The target was a HEAT repeat domain-containing protein from a Clostridiales bacterium.

Target sequence: MFGLSEEKIAKWAEKGKGEKLLKAANIKNPELRKAVVKAMGKVENEQVFNYLIICLRDRSSDIKLAALDALEQLSNKNSVEHIKSLIHDSDSKVVDRAREVLRAINISNGHSE

Starting nanobody, numbered sequentially along the chain: QVQLQESGGGLVQAGGSLRLSCAVSGIIFSDISMYWYRQAPGKQRELVAIILDDDNTLYADSAKGRFTISRDNTKNTVYLQMDNLKPEDTAVYYCNASNDDRNYWGQGTQVTVSS

Every structure and outcome here was a computed prediction, and none was measured in a laboratory.

## Step 1: I32V+N56Q+S98A

In the starting binder, Ile32 in CDR1 had no steady target contact. Asn56 in CDR2 grazed the target's Lys23 and Asn26, and Ser98 in CDR3 lay against and hydrogen-bonded to target Gln47. Relative to the start, predicted binding improved greatly, and the variant became the incumbent, the design on which further mutations were made.

Gln56 now hydrogen-bonded to the backbone of target Lys23, Ala98 still rested against Gln47, and Val32 stayed out of contact. The binder's Tyr35 and Asn103 gained hydrogen bonds to target Glu19 and Gln47, respectively. Glutamine's longer reach and alanine's compactness may have improved the fit, but their effects could not be separated.

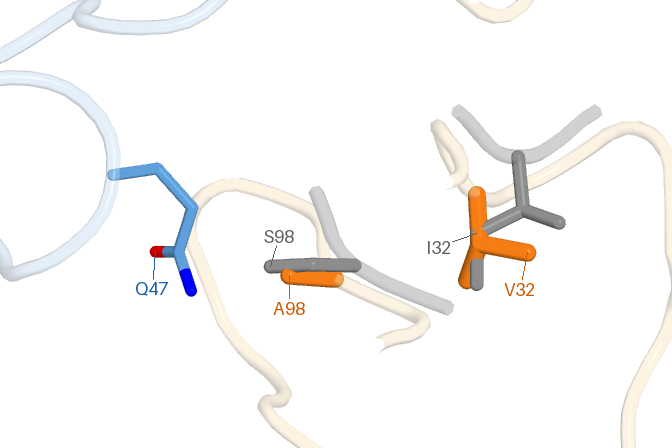
S98A and I32V with target Gln47, showing old side chains in gray, new ones in orange and the target in blue. Dashes in these pictures mark polar contacts in a single prediction; the text goes by what most predictions agree on, which may be fewer bonds.

## Step 2: Q56E+L58F+A98N

Binder Gln56 held the backbone of target Lys23, Leu58 lay against Asn26 and Tyr51, and Ala98 touched Gln47. This variant was a weaker predicted binder than the incumbent and was dropped.

The nanobody adopted a different pose. Glu56 formed salt bridges with target Lys8 and Lys20, Phe58 settled among Ser5, Ile9, Trp12 and Ile27, and Asn98 met Lys28. The new charge and ring may have favored that surface over the original site.

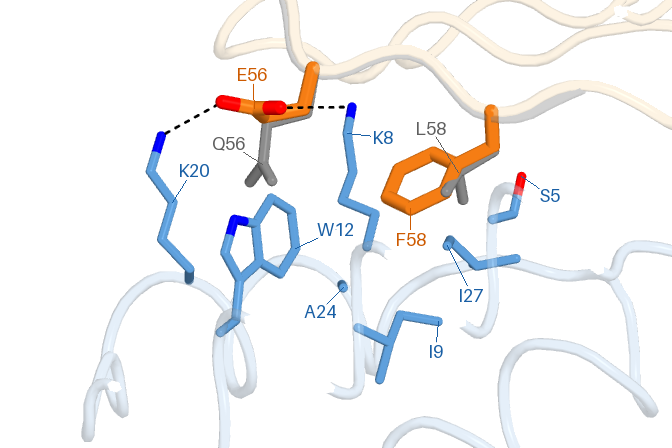
L58F and Q56E near target Lys8, Trp12, Lys20 and Ile27, with the old binder laid onto the variant's pose.

## Step 3: Y35F+D53P+Q56E

Binder Tyr35 hydrogen-bonded to target Glu19 and touched Gln47, while Asp53 and Gln56 engaged the charge and backbone of target Lys23. With these mutations, predicted affinity fell sharply, so the incumbent stayed.

The binder could not be placed reliably. Losing a hydroxyl and a salt bridge, or constraining CDR2 with proline, could each have contributed.

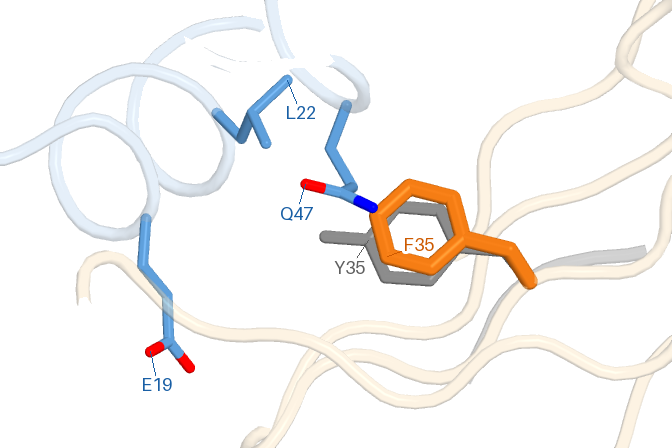
Y35F with target Glu19, Leu22 and Gln47.

## Step 4: S33K+D54E+A98R

Binder Ser33 hydrogen-bonded to target Glu19, Asp54 leaned on Lys23, and Ala98 touched Gln47. Relative to the incumbent, modelled binding deteriorated severely.

No trustworthy complex emerged. Lysine and arginine may have been too long for places that had held very small residues.

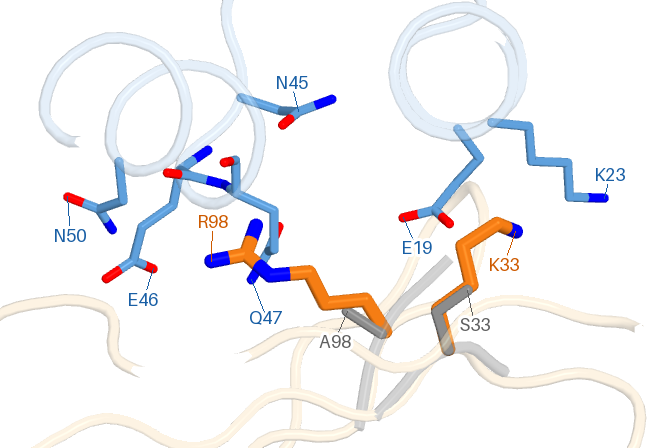
A98R and S33K laid onto the earlier pose, near target Glu19, Lys23, Glu46 and Gln47.

## Step 5: S33G+D53F+L58W

Binder Ser33 bonded to target Glu19, Asp53 formed a salt bridge with Lys23, and Leu58 contacted Asn26 and Tyr51. The variant was predicted to be a much weaker binder than the incumbent.

Its position on the target was uncertain. It had given up polar groups while adding bulky rings, and either change might have been responsible.

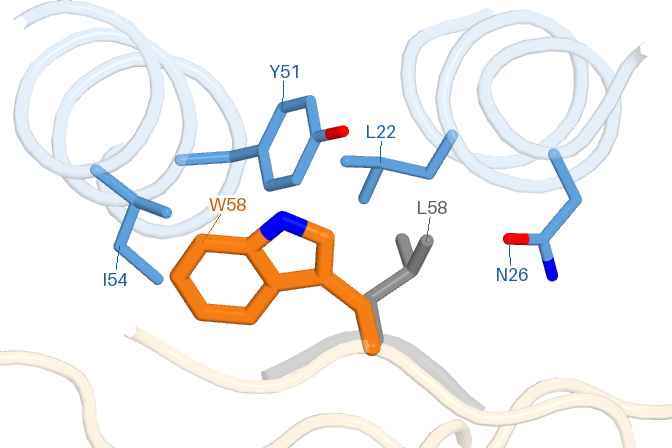
L58W laid onto the earlier pose, with target Leu22, Asn26, Tyr51 and Ile54.

## Step 6: Y35R+T57P+Y59F

Binder Tyr35 contacted target Glu19 and Gln47, the backbone of Thr57 hydrogen-bonded to Asn26, and Tyr59 brushed Ile54. When the binder carried these mutations, its expected affinity dropped steeply.

No dependable arrangement was found. Proline lacks a backbone amide hydrogen and restricts the chain, so it may have disturbed the bond to target Asn26, although replacing Tyr35 was also a plausible cause.

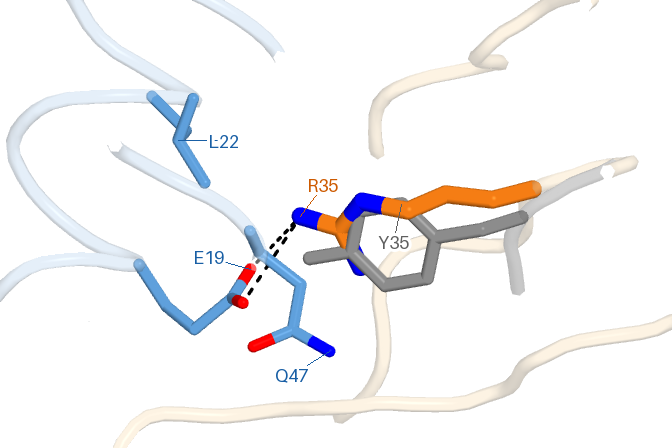
Y35R beside target Glu19, Leu22 and Gln47.

## Step 7: S33N+L52F+A98N

Binder Ser33 bonded to target Glu19, Leu52 nestled against Leu22 and Lys23, and Ala98 touched Gln47. Compared with the incumbent, computed binding worsened greatly.

Each new residue kept the same partners, and Asn98 added a hydrogen bond to target Gln47. Elsewhere in the binder, however, Asp54 lost its packing against target Lys23, Gln56 its bond to that residue's backbone, and Asp100 its bond to the Gly18 backbone. The larger side chains may have held neighboring residues away from the target.

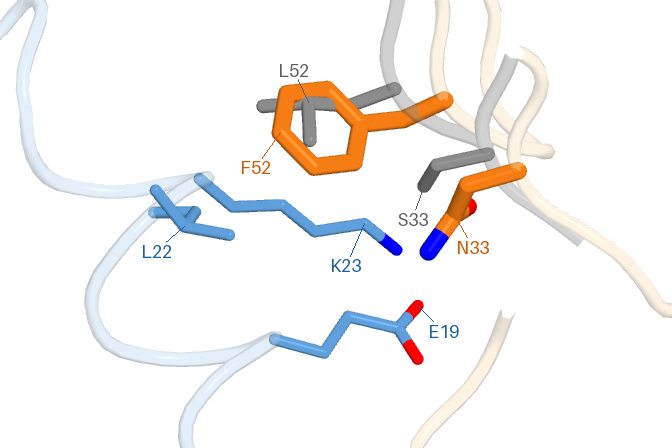
L52F and S33N with target Glu19, Leu22 and Lys23.

## Step 8: N103S

Asn103, in the binder's CDR3, hydrogen-bonded to target Glu46 and Gln47. The variant was a stronger predicted binder and became the incumbent.

Ser103 kept only the bond to Gln47, while the binder's framework Gln44 gained one to the backbone of target Asn78. A small shift of the whole nanobody may have helped, since the contacts at position 103 did not explain the gain.

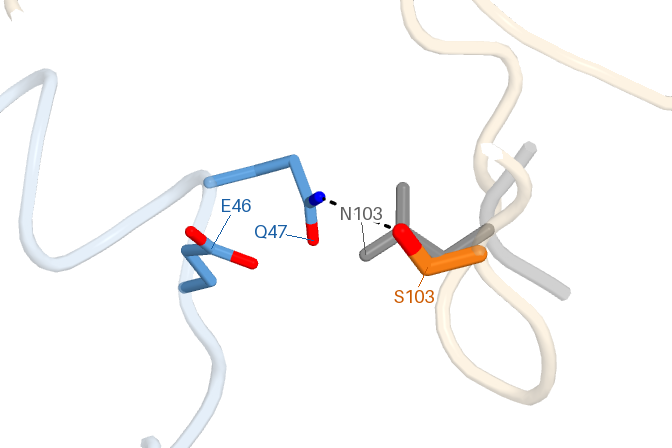
N103S with target Glu46 and Gln47.

## Step 9: Y35R+D54N+S103H

In the new incumbent, Tyr35 rested on target Gln47, Asp54 touched Lys23, and Ser103 hydrogen-bonded to Gln47. With these mutations, modelled affinity fell a long way.

The prediction gave no reliable placement. Both variants containing Y35R had now fared badly, suggesting that arginine replaced the flat ring poorly, though it was never tested alone.

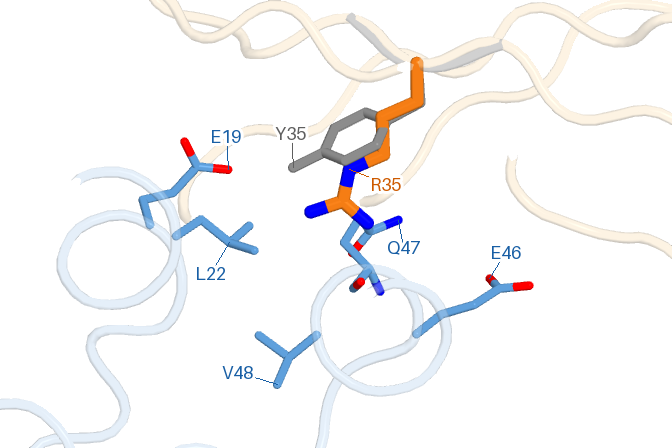
Y35R laid onto the earlier pose, near target Glu19, Leu22, Glu46 and Gln47.

## Step 10: L52I+L58F+N99F

Binder Leu52 contacted target Leu22 and Lys23, Leu58 lay against Ala25 and Tyr51, and Asn99 skimmed Glu19. Against the incumbent, predicted binding deteriorated sharply.

The complex was too uncertain for contacts to be assigned. Reshaping both CDR2 leucines may have spoiled their fit, even though the replacements were hydrophobic.

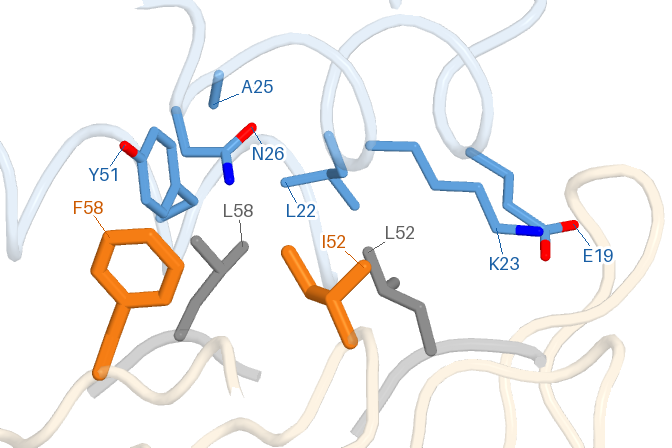
L58F and L52I with target Leu22, Lys23, Ala25 and Tyr51.

## Step 11: L52I

Binder Leu52, which sat against target Leu22 and Lys23, was changed alone. The variant was computed to be a far weaker binder than the incumbent.

Ile52 touched the same residues, but binder Gln44 lost its hydrogen bonds to target His82 and the Asn78 backbone. Binder Asp53 also lost its unfavorable closeness to target Glu19, which evidently did not compensate. Isoleucine branches nearer the backbone than leucine, and that difference may have tilted the nanobody.

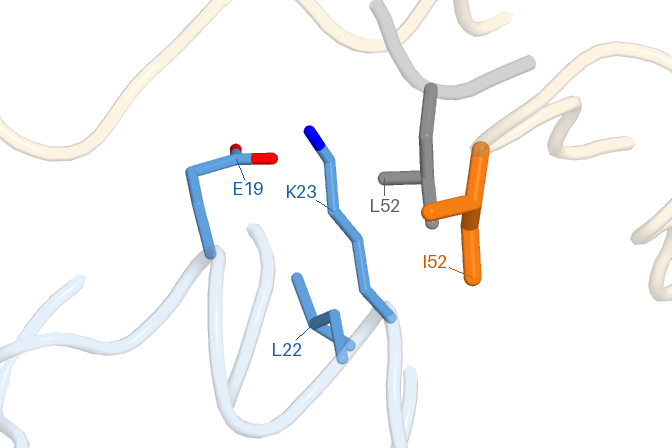
L52I with target Glu19, Leu22 and Lys23.

## Step 12: S33K+L52V+N96Y

Binder Ser33 and Asn96 hydrogen-bonded to target Glu19 and Gln47, respectively, and Leu52 touched Leu22 and Lys23. Once the binder carried these mutations, its predicted affinity plunged.

No convincing pose resulted. Valine shared isoleucine's early branch, while lysine and tyrosine added bulk at polar contacts, so any of them could have hurt.

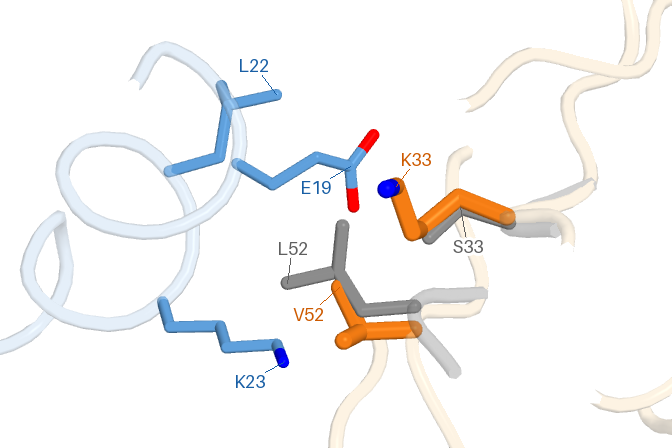
S33K and L52V laid onto the earlier pose, with target Glu19, Leu22 and Lys23.

## Step 13: S33R

Binder Ser33 hydrogen-bonded to target Glu19. Relative to the incumbent, expected binding worsened drastically.

The nanobody no longer had a well-defined position. Arginine can pair with glutamate, but this site probably lacked room for so long a side chain. Charge alone did not appear to be enough.

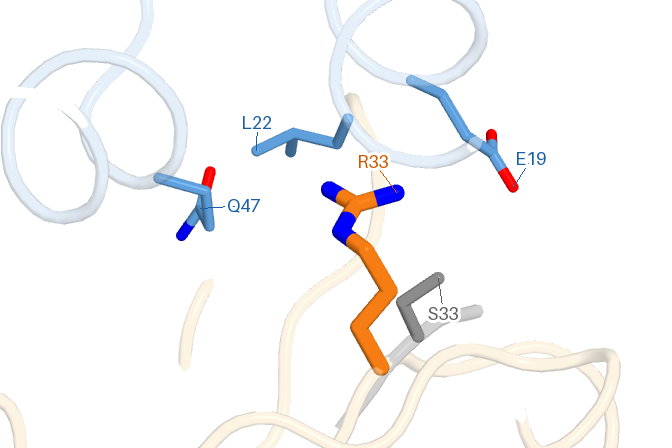
S33R with target Glu19, Leu22 and Gln47.

## Step 14: L58Y+Y59V+N99V

Binder Leu58 contacted target Ala25 and Tyr51, while Tyr59 and Asn99 only grazed Ile54 and Glu19, respectively. This variant was a much poorer predicted binder than the incumbent.

Its contacts could not be established. An aromatic residue at position 58 was again a suspect, though the valines could not be excluded.

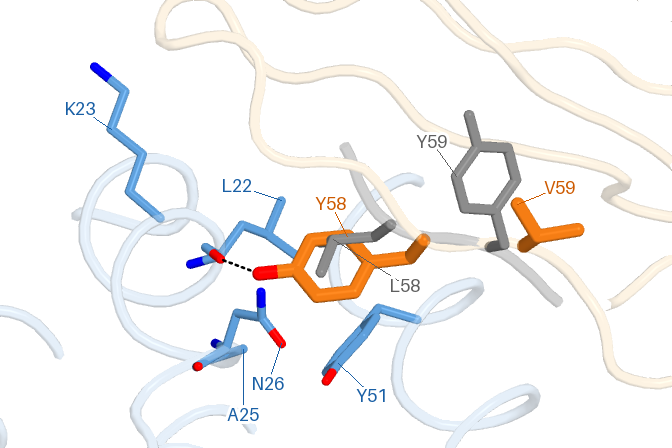
L58Y and Y59V near target Leu22, Ala25, Asn26 and Tyr51.

## Step 15: L58W

Binder Leu58, resting on target Ala25 and Tyr51, was the only residue changed. With tryptophan there, computed affinity fell steeply.

No credible binding geometry remained. This mutation was sufficient for the loss, probably because a large, rigid ring could not fit where leucine had.

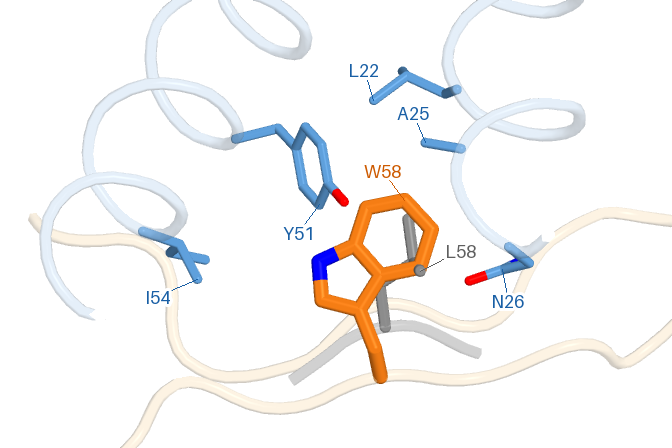
L58W with target Leu22, Ala25, Asn26, Tyr51 and Ile54.

## Step 16: D53N+R102K+S103N

Binder Asp53 formed a salt bridge with target Lys23 but sat near the like-charged Glu19. Arg102 had no steady target contact, and Ser103 bonded to target Gln47. Relative to the incumbent, predicted binding improved, and all three mutations were kept.

Asn53 hydrogen-bonded to target Lys23, Lys102 stayed out of contact, and the restored Asn103 bonded to Glu46 and Gln47. A neutral amide at position 53 plausibly removed repulsion while retaining a partner, but that mutation was not isolated.

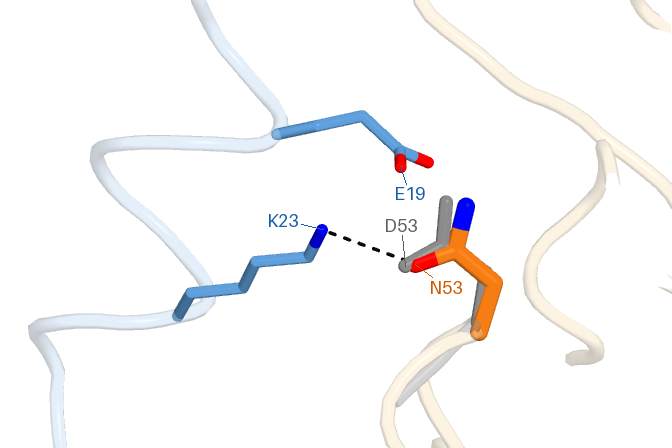
D53N with target Glu19 and Lys23.

## The resulting design

The best design came from step 16 and was predicted to bind far better than the start. It carried I32V+D53N+N56Q+S98A+R102K, with N103S having been reversed.

Final sequence: QVQLQESGGGLVQAGGSLRLSCAVSGIIFSDVSMYWYRQAPGKQRELVAIILNDDQTLYADSAKGRFTISRDNTKNTVYLQMDNLKPEDTAVYYCNAANDDKNYWGQGTQVTVSS

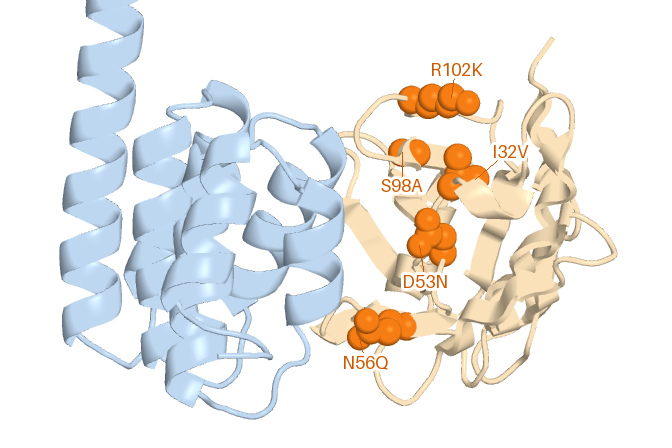
The whole final complex, with the target pale blue, the binder pale orange and side chains that differ from the start as orange spheres.

The predictions favored leucine at binder positions 52 and 58, the first against target Leu22 and Lys23, the second against Ala25, Asn26 and Tyr51. Around them, they favored neutral polar side chains: a small Ser33 for target Glu19, and Asn53 and Gln56 for Lys23. Target Gln47 was best served by packing from the binder's Tyr35 and compact Ala98, with hydrogen bonds from Asn96 and either asparagine or serine at 103. The binder's framework also contributed, with Arg45 pairing with target Glu46, Gln44 bonding to His82, and Leu47 covering Asn50, Tyr51 and Ile54.

The clearest mutations to avoid were S33R, L52I and L58W, each of which greatly reduced predicted binding alone. On the weaker evidence of combined mutations, the predictions also disfavored other aromatics at 58, larger residues at 98, prolines in CDR2 and replacing Tyr35.